The binder covers a face of a bacterial RelE/ParE family toxin, from a type II toxin-antitoxin system, where the N-terminal strand meets the helices that follow it. Aromatic and aliphatic side chains lie here among charged ones, many of them basic.

The target sequence is: MNGWQLRFDKKAFRSLEKLSKPDRLRVRRFVDERLLSMDNPRALGKPLTGGLSGLWRYRIGNIRLVAQIRDDELIILVLKLGHRKEIYR

The starting binder, a nanobody (VHH), is: QVQLQESGGGLVQAGGSLRLSCAASGNHPRIHFMGWYRQAPGKEREFVAAIESNGFTNYADSVKGRFTISRDNAKNTVYLQMNSLKPEDTAVYYCASDFLTYWGQGTQVTVSS

Structure prediction before any mutation:
Amino acid sequence: MNGWQLRFDKKAFRSLEKLSKPDRLRVRRFVDERLLSMDNPRALGKPLTGGLSGLWRYRIGNIRLVAQIRDDELIILVLKLGHRKEIYR
Amino acid sequence: QVQLQESGGGLVQAGGSLRLSCAASGNHPRIHFMGWYRQAPGKEREFVAAIESNGFTNYADSVKGRFTISRDNAKNTVYLQMNSLKPEDTAVYYCASDFLTYWGQGTQVTVSS
Repeated sequence: MNGWQLRFDKKAFRSLEKLSKPDRLRVRRFVDERLLSMDNPRALGKPLTGGLSGLWRYRIGNIRLVAQIRDDELIILVLKLGHRKEIYR
Repeated sequence: QVQLQESGGGLVQAGGSLRLSCAASGNHPRIHFMGWYRQAPGKEREFVAAIESNGFTNYADSVKGRFTISRDNAKNTVYLQMNSLKPEDTAVYYCASDFLTYWGQGTQVTVSS
């Protein structure tokens, strides 16, 4: 078991309310079974560039999760969560 | 699978206090957050408060300063202390957990004027 913990930025937390129930379940399963089960949370994601440089994106079906990884605190801070076409607006 | 059970609802006069409890049970490796939503008749369900596994809390603006969410990790239970209650707080209060995938059955809170 690694020490990584998930946190939500306020905006991302409120995005959970807008997802469908099946999509929320997919996100929960991805977090619990894949993201937090690995020693290196970056392994499942892709680094973003440009104005989002330093952030990481994860694919969960049609849902995208964008996070900041804080190594010193072992925190994965979710900044954006939603359908892929809405994440880059 | 997590099961959530609310308790502590009831009838109270305006200005009064109630404490709601939400006990989580079942076989789940992690609970990332637990929180409260409420729904008044004829209205959309709205966020009230949440506490994350690391202790970080969030509150809706309408309840800040009056409601306090807390956690007892040993009992896997979250509490909502509701002070200075107003008739506008009347609603069914639902406990919700982890990505809003687990919900309780709800407990009625009625605040009389």

Residues are numbered sequentially along each chain, without an antibody numbering scheme. All structures here are models, and every statement about binding is a prediction drawn from them, with nothing measured.

At the outset, the binder's CDR3 lies against the helix bearing target Arg24 and Arg28, CDR2 meets target Arg7 and Phe13, and CDR1 reaches target Asp32 and Leu36. Each round mutates the current lead, initially this starting design, and is compared with it.

In the presence of p.Glu52Thr, predicted binding appears diminished. The CDR2 glutamate forms a salt bridge with target Arg7, whereas threonine only grazes target Leu6. A short, branched side chain probably cannot reach far enough to engage this strand. The starting design remains the lead.

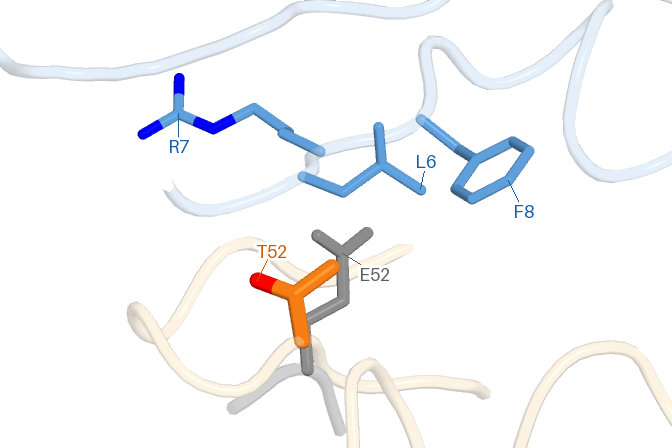
The p.Glu52Thr site with target Leu6, Arg7 and Phe8; in the close-ups, the old side chain is gray, the new one orange and the target blue. The close-ups each come from a single predicted structure, whose polar contacts are dashed; the text counts only contacts that most of the models share.

Judged against the current lead, p.His28Thr/p.Phe56Ile confers essentially no change in predicted binding. Position 28 in CDR1 has no lasting contact with the target as either residue. In CDR2, isoleucine rests against target Arg7 as phenylalanine does, suggesting that this contact does not need an aromatic ring. Neither mutation is kept.

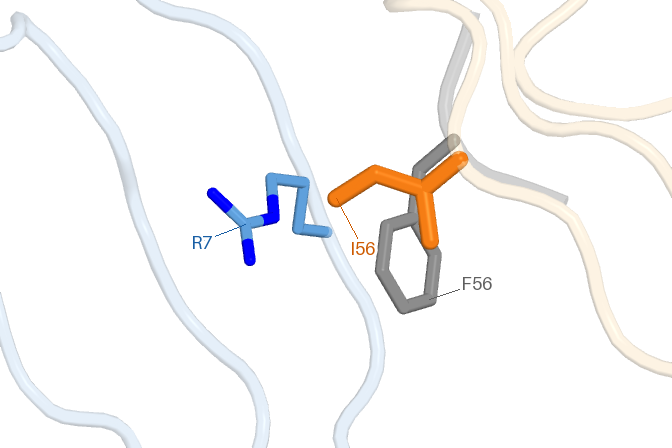
The p.Phe56Ile substitution beside target Arg7.

Carrying p.Thr101Leu, the binder is predicted to bind better than the current lead. This CDR3 threonine lies against target Arg24, Leu25 and Arg28 and hydrogen-bonds to Arg28. Leucine gives up the bond but keeps those neighbours, and its larger hydrocarbon surface plausibly suits Leu25 and the aliphatic stems of the arginines. Elsewhere, binder His32 settles against target Asp32 and binder Glu52 against target Arg7, while binder Tyr102 loses its packing on Arg28. This variant becomes the lead.

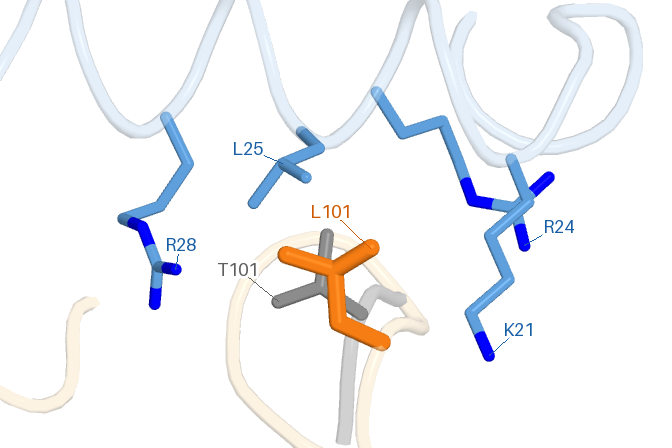
The p.Thr101Leu substitution with target Lys21, Arg24, Leu25 and Arg28.

The mutation p.Glu52Gln is predicted to be affinity-enhancing. In the current lead's model, Glu52 lies along target Arg7 and hydrogen-bonds to the backbone of target Phe8. Glutamine preserves both interactions and also packs against Phe8. Read alongside the threonine result, this suggests that reach and hydrogen bonding matter more here than charge, and a neutral amide may be easier to bury beside the strand. Gln52 is carried forward.

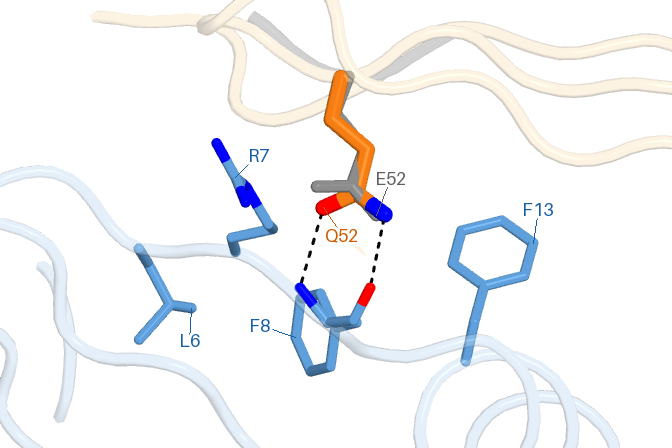
The p.Glu52Gln substitution with target Leu6, Arg7, Phe8 and Phe13.

With p.Phe56Glu/p.Asn58Phe under evaluation, the result is a tighter predicted binder than the current lead. Glu56 replaces simple packing against target Arg7 with a salt bridge. Nearby in CDR2, Asn58 only brushes target Phe8 and Lys10, whereas Phe58 lies against target Asp9, Lys10 and Phe13. Binder Tyr59 also gains a backbone hydrogen bond to Lys10. Both the charge pairing and the added aromatic surface could help, but their contributions cannot be separated. Both mutations enter the lead.

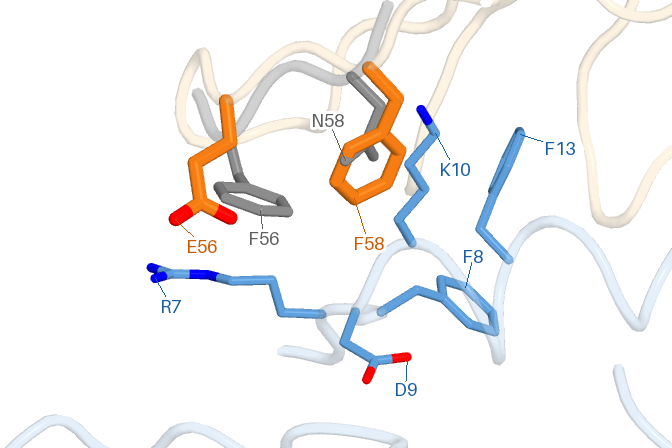
The p.Phe56Glu/p.Asn58Phe pair with target Arg7, Phe8, Asp9, Lys10 and Phe13.

In the presence of p.Leu101Ile, predicted binding appears largely unaffected. Leu101 now spans target Lys21, Arg24, Leu25 and Arg28, while isoleucine retains only Arg24 and Leu25. Hydrophobic contact with the middle of this patch may therefore be sufficient. The lead keeps leucine.

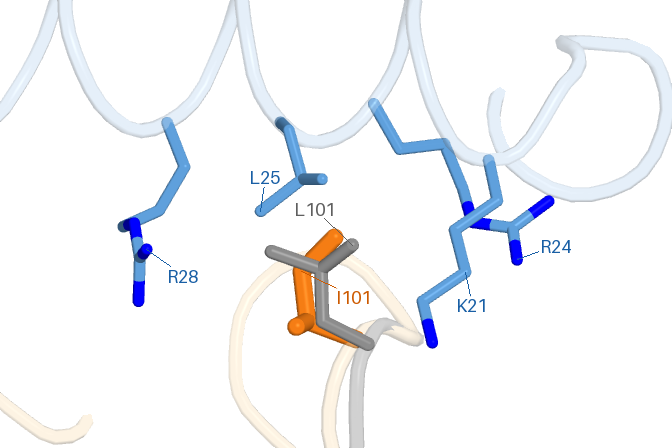
The p.Leu101Ile substitution with target Lys21, Arg24, Leu25 and Arg28.

Judged against the current lead, p.Phe99Leu/p.Leu100Glu greatly diminishes predicted binding. In CDR3, Phe99 sits among target Leu6, Phe8, Val27, Arg28 and Val31, whereas the smaller leucine touches Leu16 and Arg28. Leu100 packs against target Leu16, Glu17 and Arg24; glutamate there gains a salt bridge to Arg24 but brings its charge close to Glu17. Binder Tyr59 also loses its bond to target Lys10, and binder Leu101 its contact with Arg24. An underfilled hydrophobic pocket and charge repulsion are both plausible causes, and the pair is discarded.

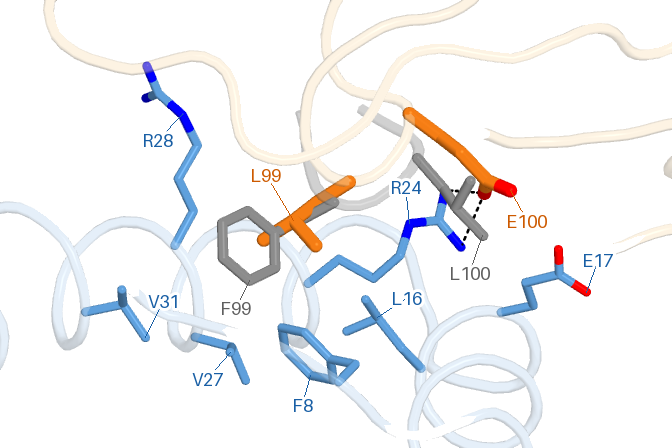
The p.Phe99Leu/p.Leu100Glu pair with target Phe8, Leu16, Glu17, Arg24, Val27, Arg28 and Val31.

Carrying p.Asn54Gly, the binder is expected to bind much like the current lead. The CDR2 asparagine rests on target Arg7, which glycine hardly reaches, so that contact seems dispensable. In CDR3, binder Tyr102 gains a hydrogen bond to target Arg28, while Asp98 loses both its salt bridge to that residue and its proximity to target Asp32. The lead is unchanged.

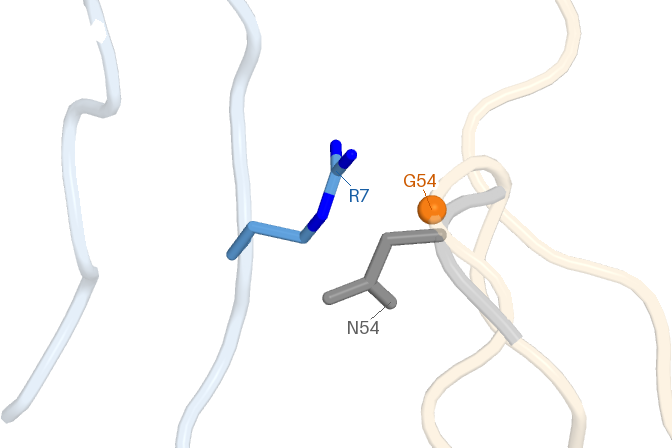
The p.Asn54Gly substitution beside target Arg7.

The mutation p.Ile31Phe is predicted to be affinity-neutral. Neither side chain at this CDR1 position makes a persistent contact with the target, so the added ring apparently has nothing to engage. It is not retained.

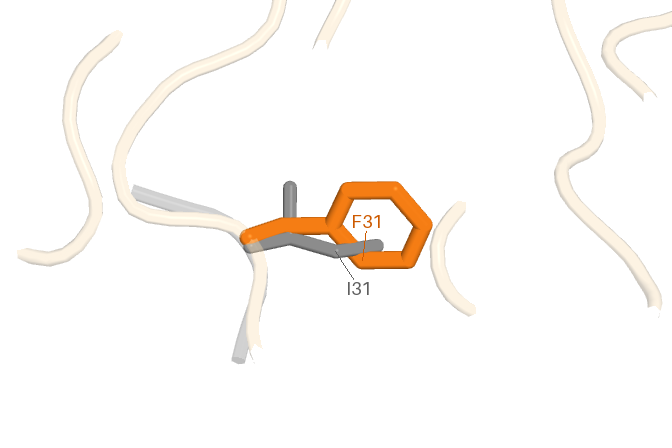
The p.Ile31Phe substitution, with no target residue near enough to be drawn.

When p.Ala50Asp is evaluated, the result is a looser predicted binder than the current lead. Both residues touch target Phe13 from CDR2, but aspartate presses a carboxylate against a nonpolar ring, probably at a cost in lost hydration. Binder Phe58 gains contact with target Phe8, while framework Phe47 loses target Arg14 and binder Leu100 loses target Leu16. Alanine stays.

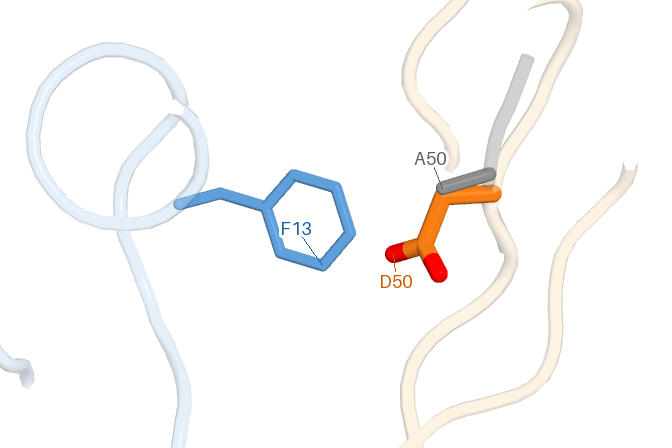
The p.Ala50Asp substitution against target Phe13.

In the presence of p.Asp98Thr, modelled binding appears about the same. The CDR3 aspartate forms a salt bridge with target Arg28 but also lies near the like-charged target Asp32. Threonine keeps the packing against Arg28 and removes both the attraction and the repulsion, which may roughly cancel. The lead retains Asp98.

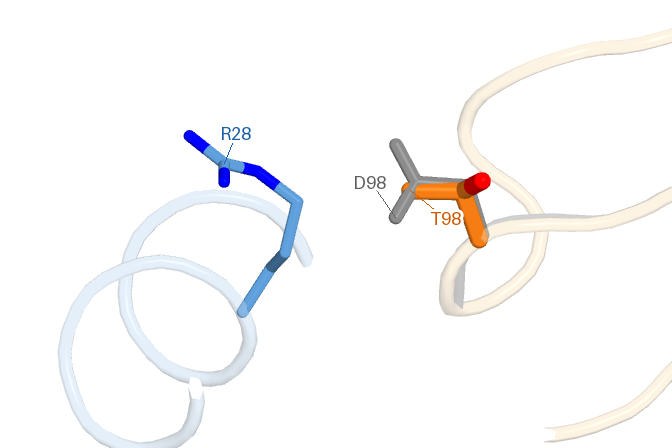
The p.Asp98Thr substitution beside target Arg28.

Judged against the current lead, p.Arg30Asn confers no appreciable change in predicted binding. The long CDR1 arginine reaches target Leu36, while the shorter asparagine rests on target Asp32. One peripheral contact seems to serve as well as the other, and the mutation is not adopted.

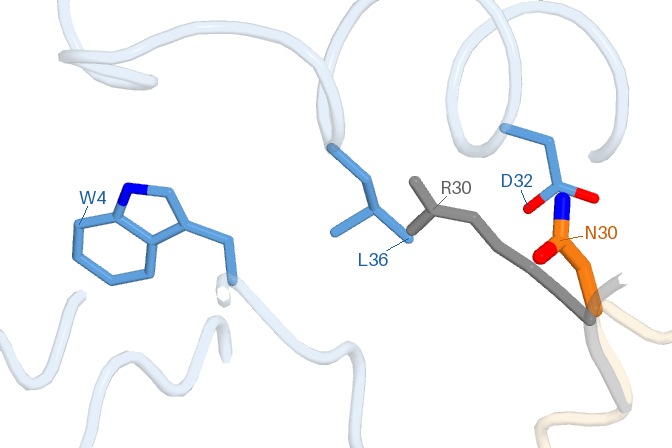
The p.Arg30Asn substitution with target Trp4, Asp32 and Leu36.

Carrying p.Phe58Asp, the binder is predicted to bind worse than the current lead. Aspartate forms a salt bridge with target Lys10 but gives up the ring's contacts with target Asp9 and Phe13, and the Tyr59 backbone bond from binder to Lys10 disappears. At target Arg28, a hydrogen bond from binder Tyr102 replaces the contacts of Asp98. Broad packing at position 58 appears to be worth more than an ion pair, and Phe58 stays.

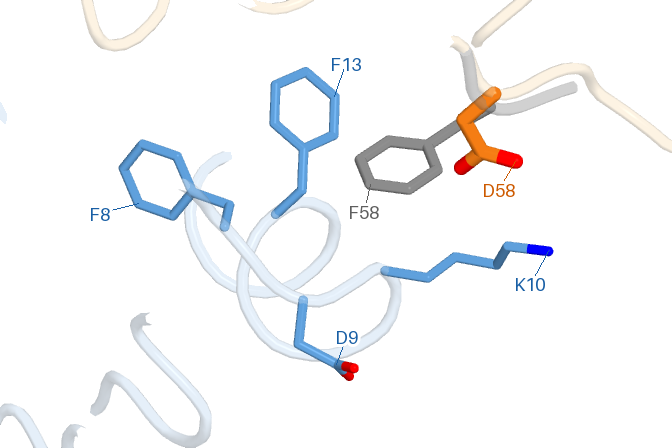
The p.Phe58Asp substitution with target Phe8, Asp9, Lys10 and Phe13.

The mutation p.Phe99Gln is predicted to be strongly affinity-reducing. Glutamine keeps the backbone hydrogen bond to target Arg24 and touches target Leu16 and Arg28, but loses Leu6, Phe8, Val27 and Val31. Leucine shows the same pattern in the earlier double mutant, and here a change at position 99 alone is enough for a large loss. The pocket seems to need the bulk and nonpolar surface of the ring, which the lead retains.

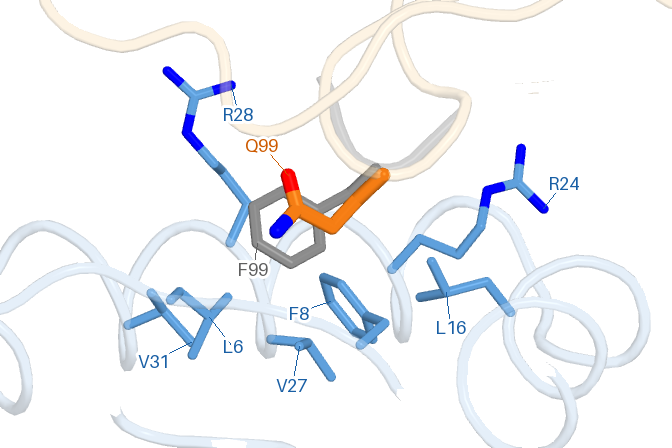
The p.Phe99Gln substitution with target Leu6, Phe8, Leu16, Arg24, Val27, Arg28 and Val31.

With p.Arg30Thr under evaluation, the binder is predicted to be about as tight as the current lead. Threonine loses the contact with target Leu36 and finds no stable replacement. Together with the asparagine variant, this implies that the side chain at position 30 contributes little. The lead is unchanged.

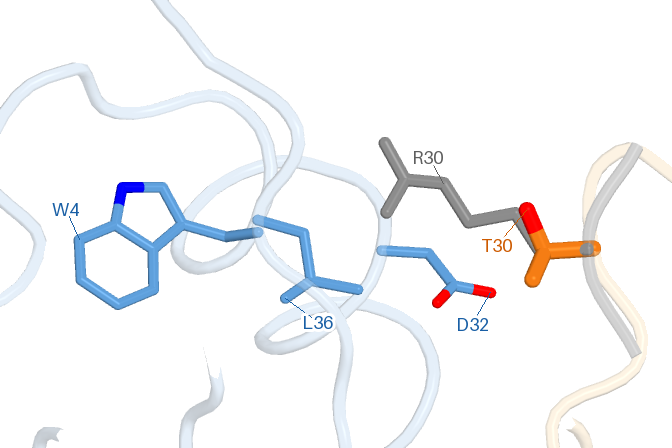
The p.Arg30Thr substitution with target Trp4, Asp32 and Leu36.

In the presence of p.Leu100Tyr, predicted binding appears greatly diminished. Like leucine, tyrosine touches target Leu16, Glu17 and Arg24 and keeps the backbone bond to Arg24, so the local contacts do not explain the loss. Further away, binder Phe99 loses target Val31, Phe58 loses target Asp9, and Tyr59 loses its bond to target Lys10. The larger ring may shift the whole binder in its seat. Leu100 stays.

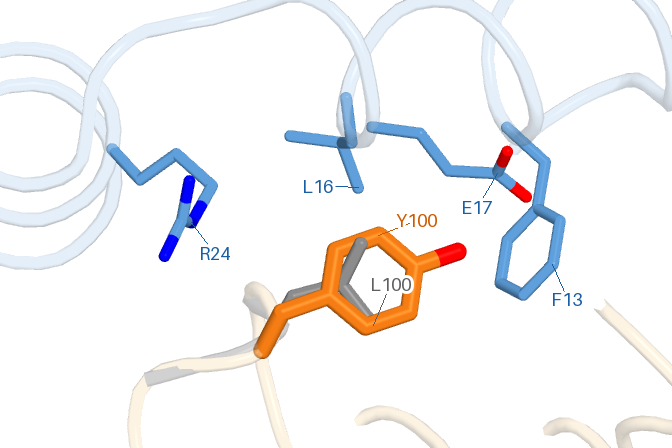
The p.Leu100Tyr substitution with target Phe13, Leu16, Glu17 and Arg24.

Judged against the current lead, p.Tyr59Leu/p.Leu101Pro sharply lowers predicted binding. Position 59 in CDR2 loses its backbone hydrogen bond to target Lys10, and Pro101 keeps none of the leucine's contacts with target Lys21, Arg24, Leu25 and Arg28. Binder Asp98 also disengages from Arg28. Proline restricts the backbone and may distort CDR3, although the loss cannot be assigned to either mutation alone. Neither is kept.

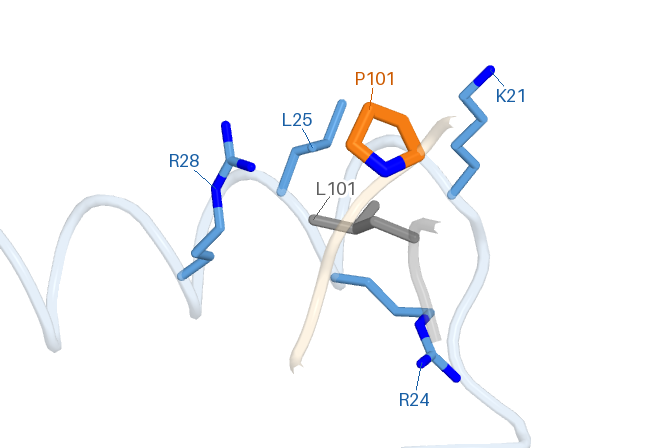
The p.Leu101Pro substitution with target Lys21, Arg24, Leu25 and Arg28.

The best design overall carries p.Glu52Gln/p.Phe56Glu/p.Asn58Phe/p.Thr101Leu. Its interface is modelled with confidence, and it is predicted to bind far better than the starting nanobody.

Its sequence is: QVQLQESGGGLVQAGGSLRLSCAASGNHPRIHFMGWYRQAPGKEREFVAAIQSNGETFYADSVKGRFTISRDNAKNTVYLQMNSLKPEDTAVYYCASDFLLYWGQGTQVTVSS

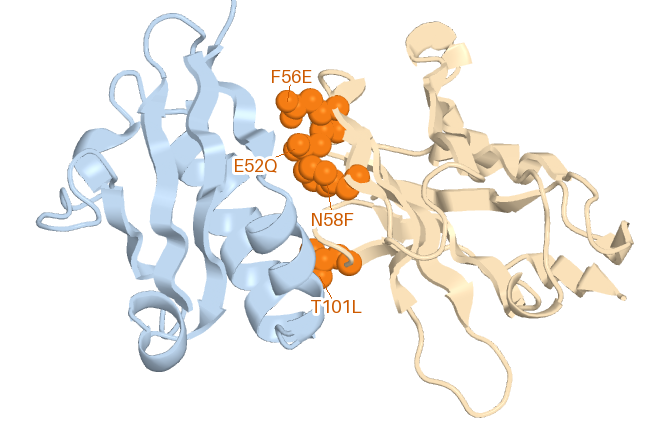
The final complex, with the target pale blue, the binder pale orange and the side chains that differ from the start as orange spheres.

Against this target, the predictions favor a hydrophobic CDR3 of closely matched shape. They call for phenylalanine at binder position 99, filling the pocket of target Leu6, Phe8, Val27 and Val31, and leucine at 100, beside target Leu16. At 101, leucine or isoleucine suits target Arg24 and Leu25. In CDR2, they favor a small nonpolar residue at 50 against target Phe13, glutamine at 52 reaching the target Phe8 backbone, and an aromatic ring at 58, accompanied by glutamate at 56 facing target Arg7. Binder positions 30, 31, 54 and 98 tolerate the substitutions tried.

The models disfavor a polar side chain at 99, tyrosine at 100, threonine at 52 and aspartate at 50 or 58. Glutamate at 100 and proline at 101 are also suspect, though each is tested only in combination. Although this face of the target is rich in basic residues, the predictions do not reward a salt bridge gained at the expense of hydrophobic packing.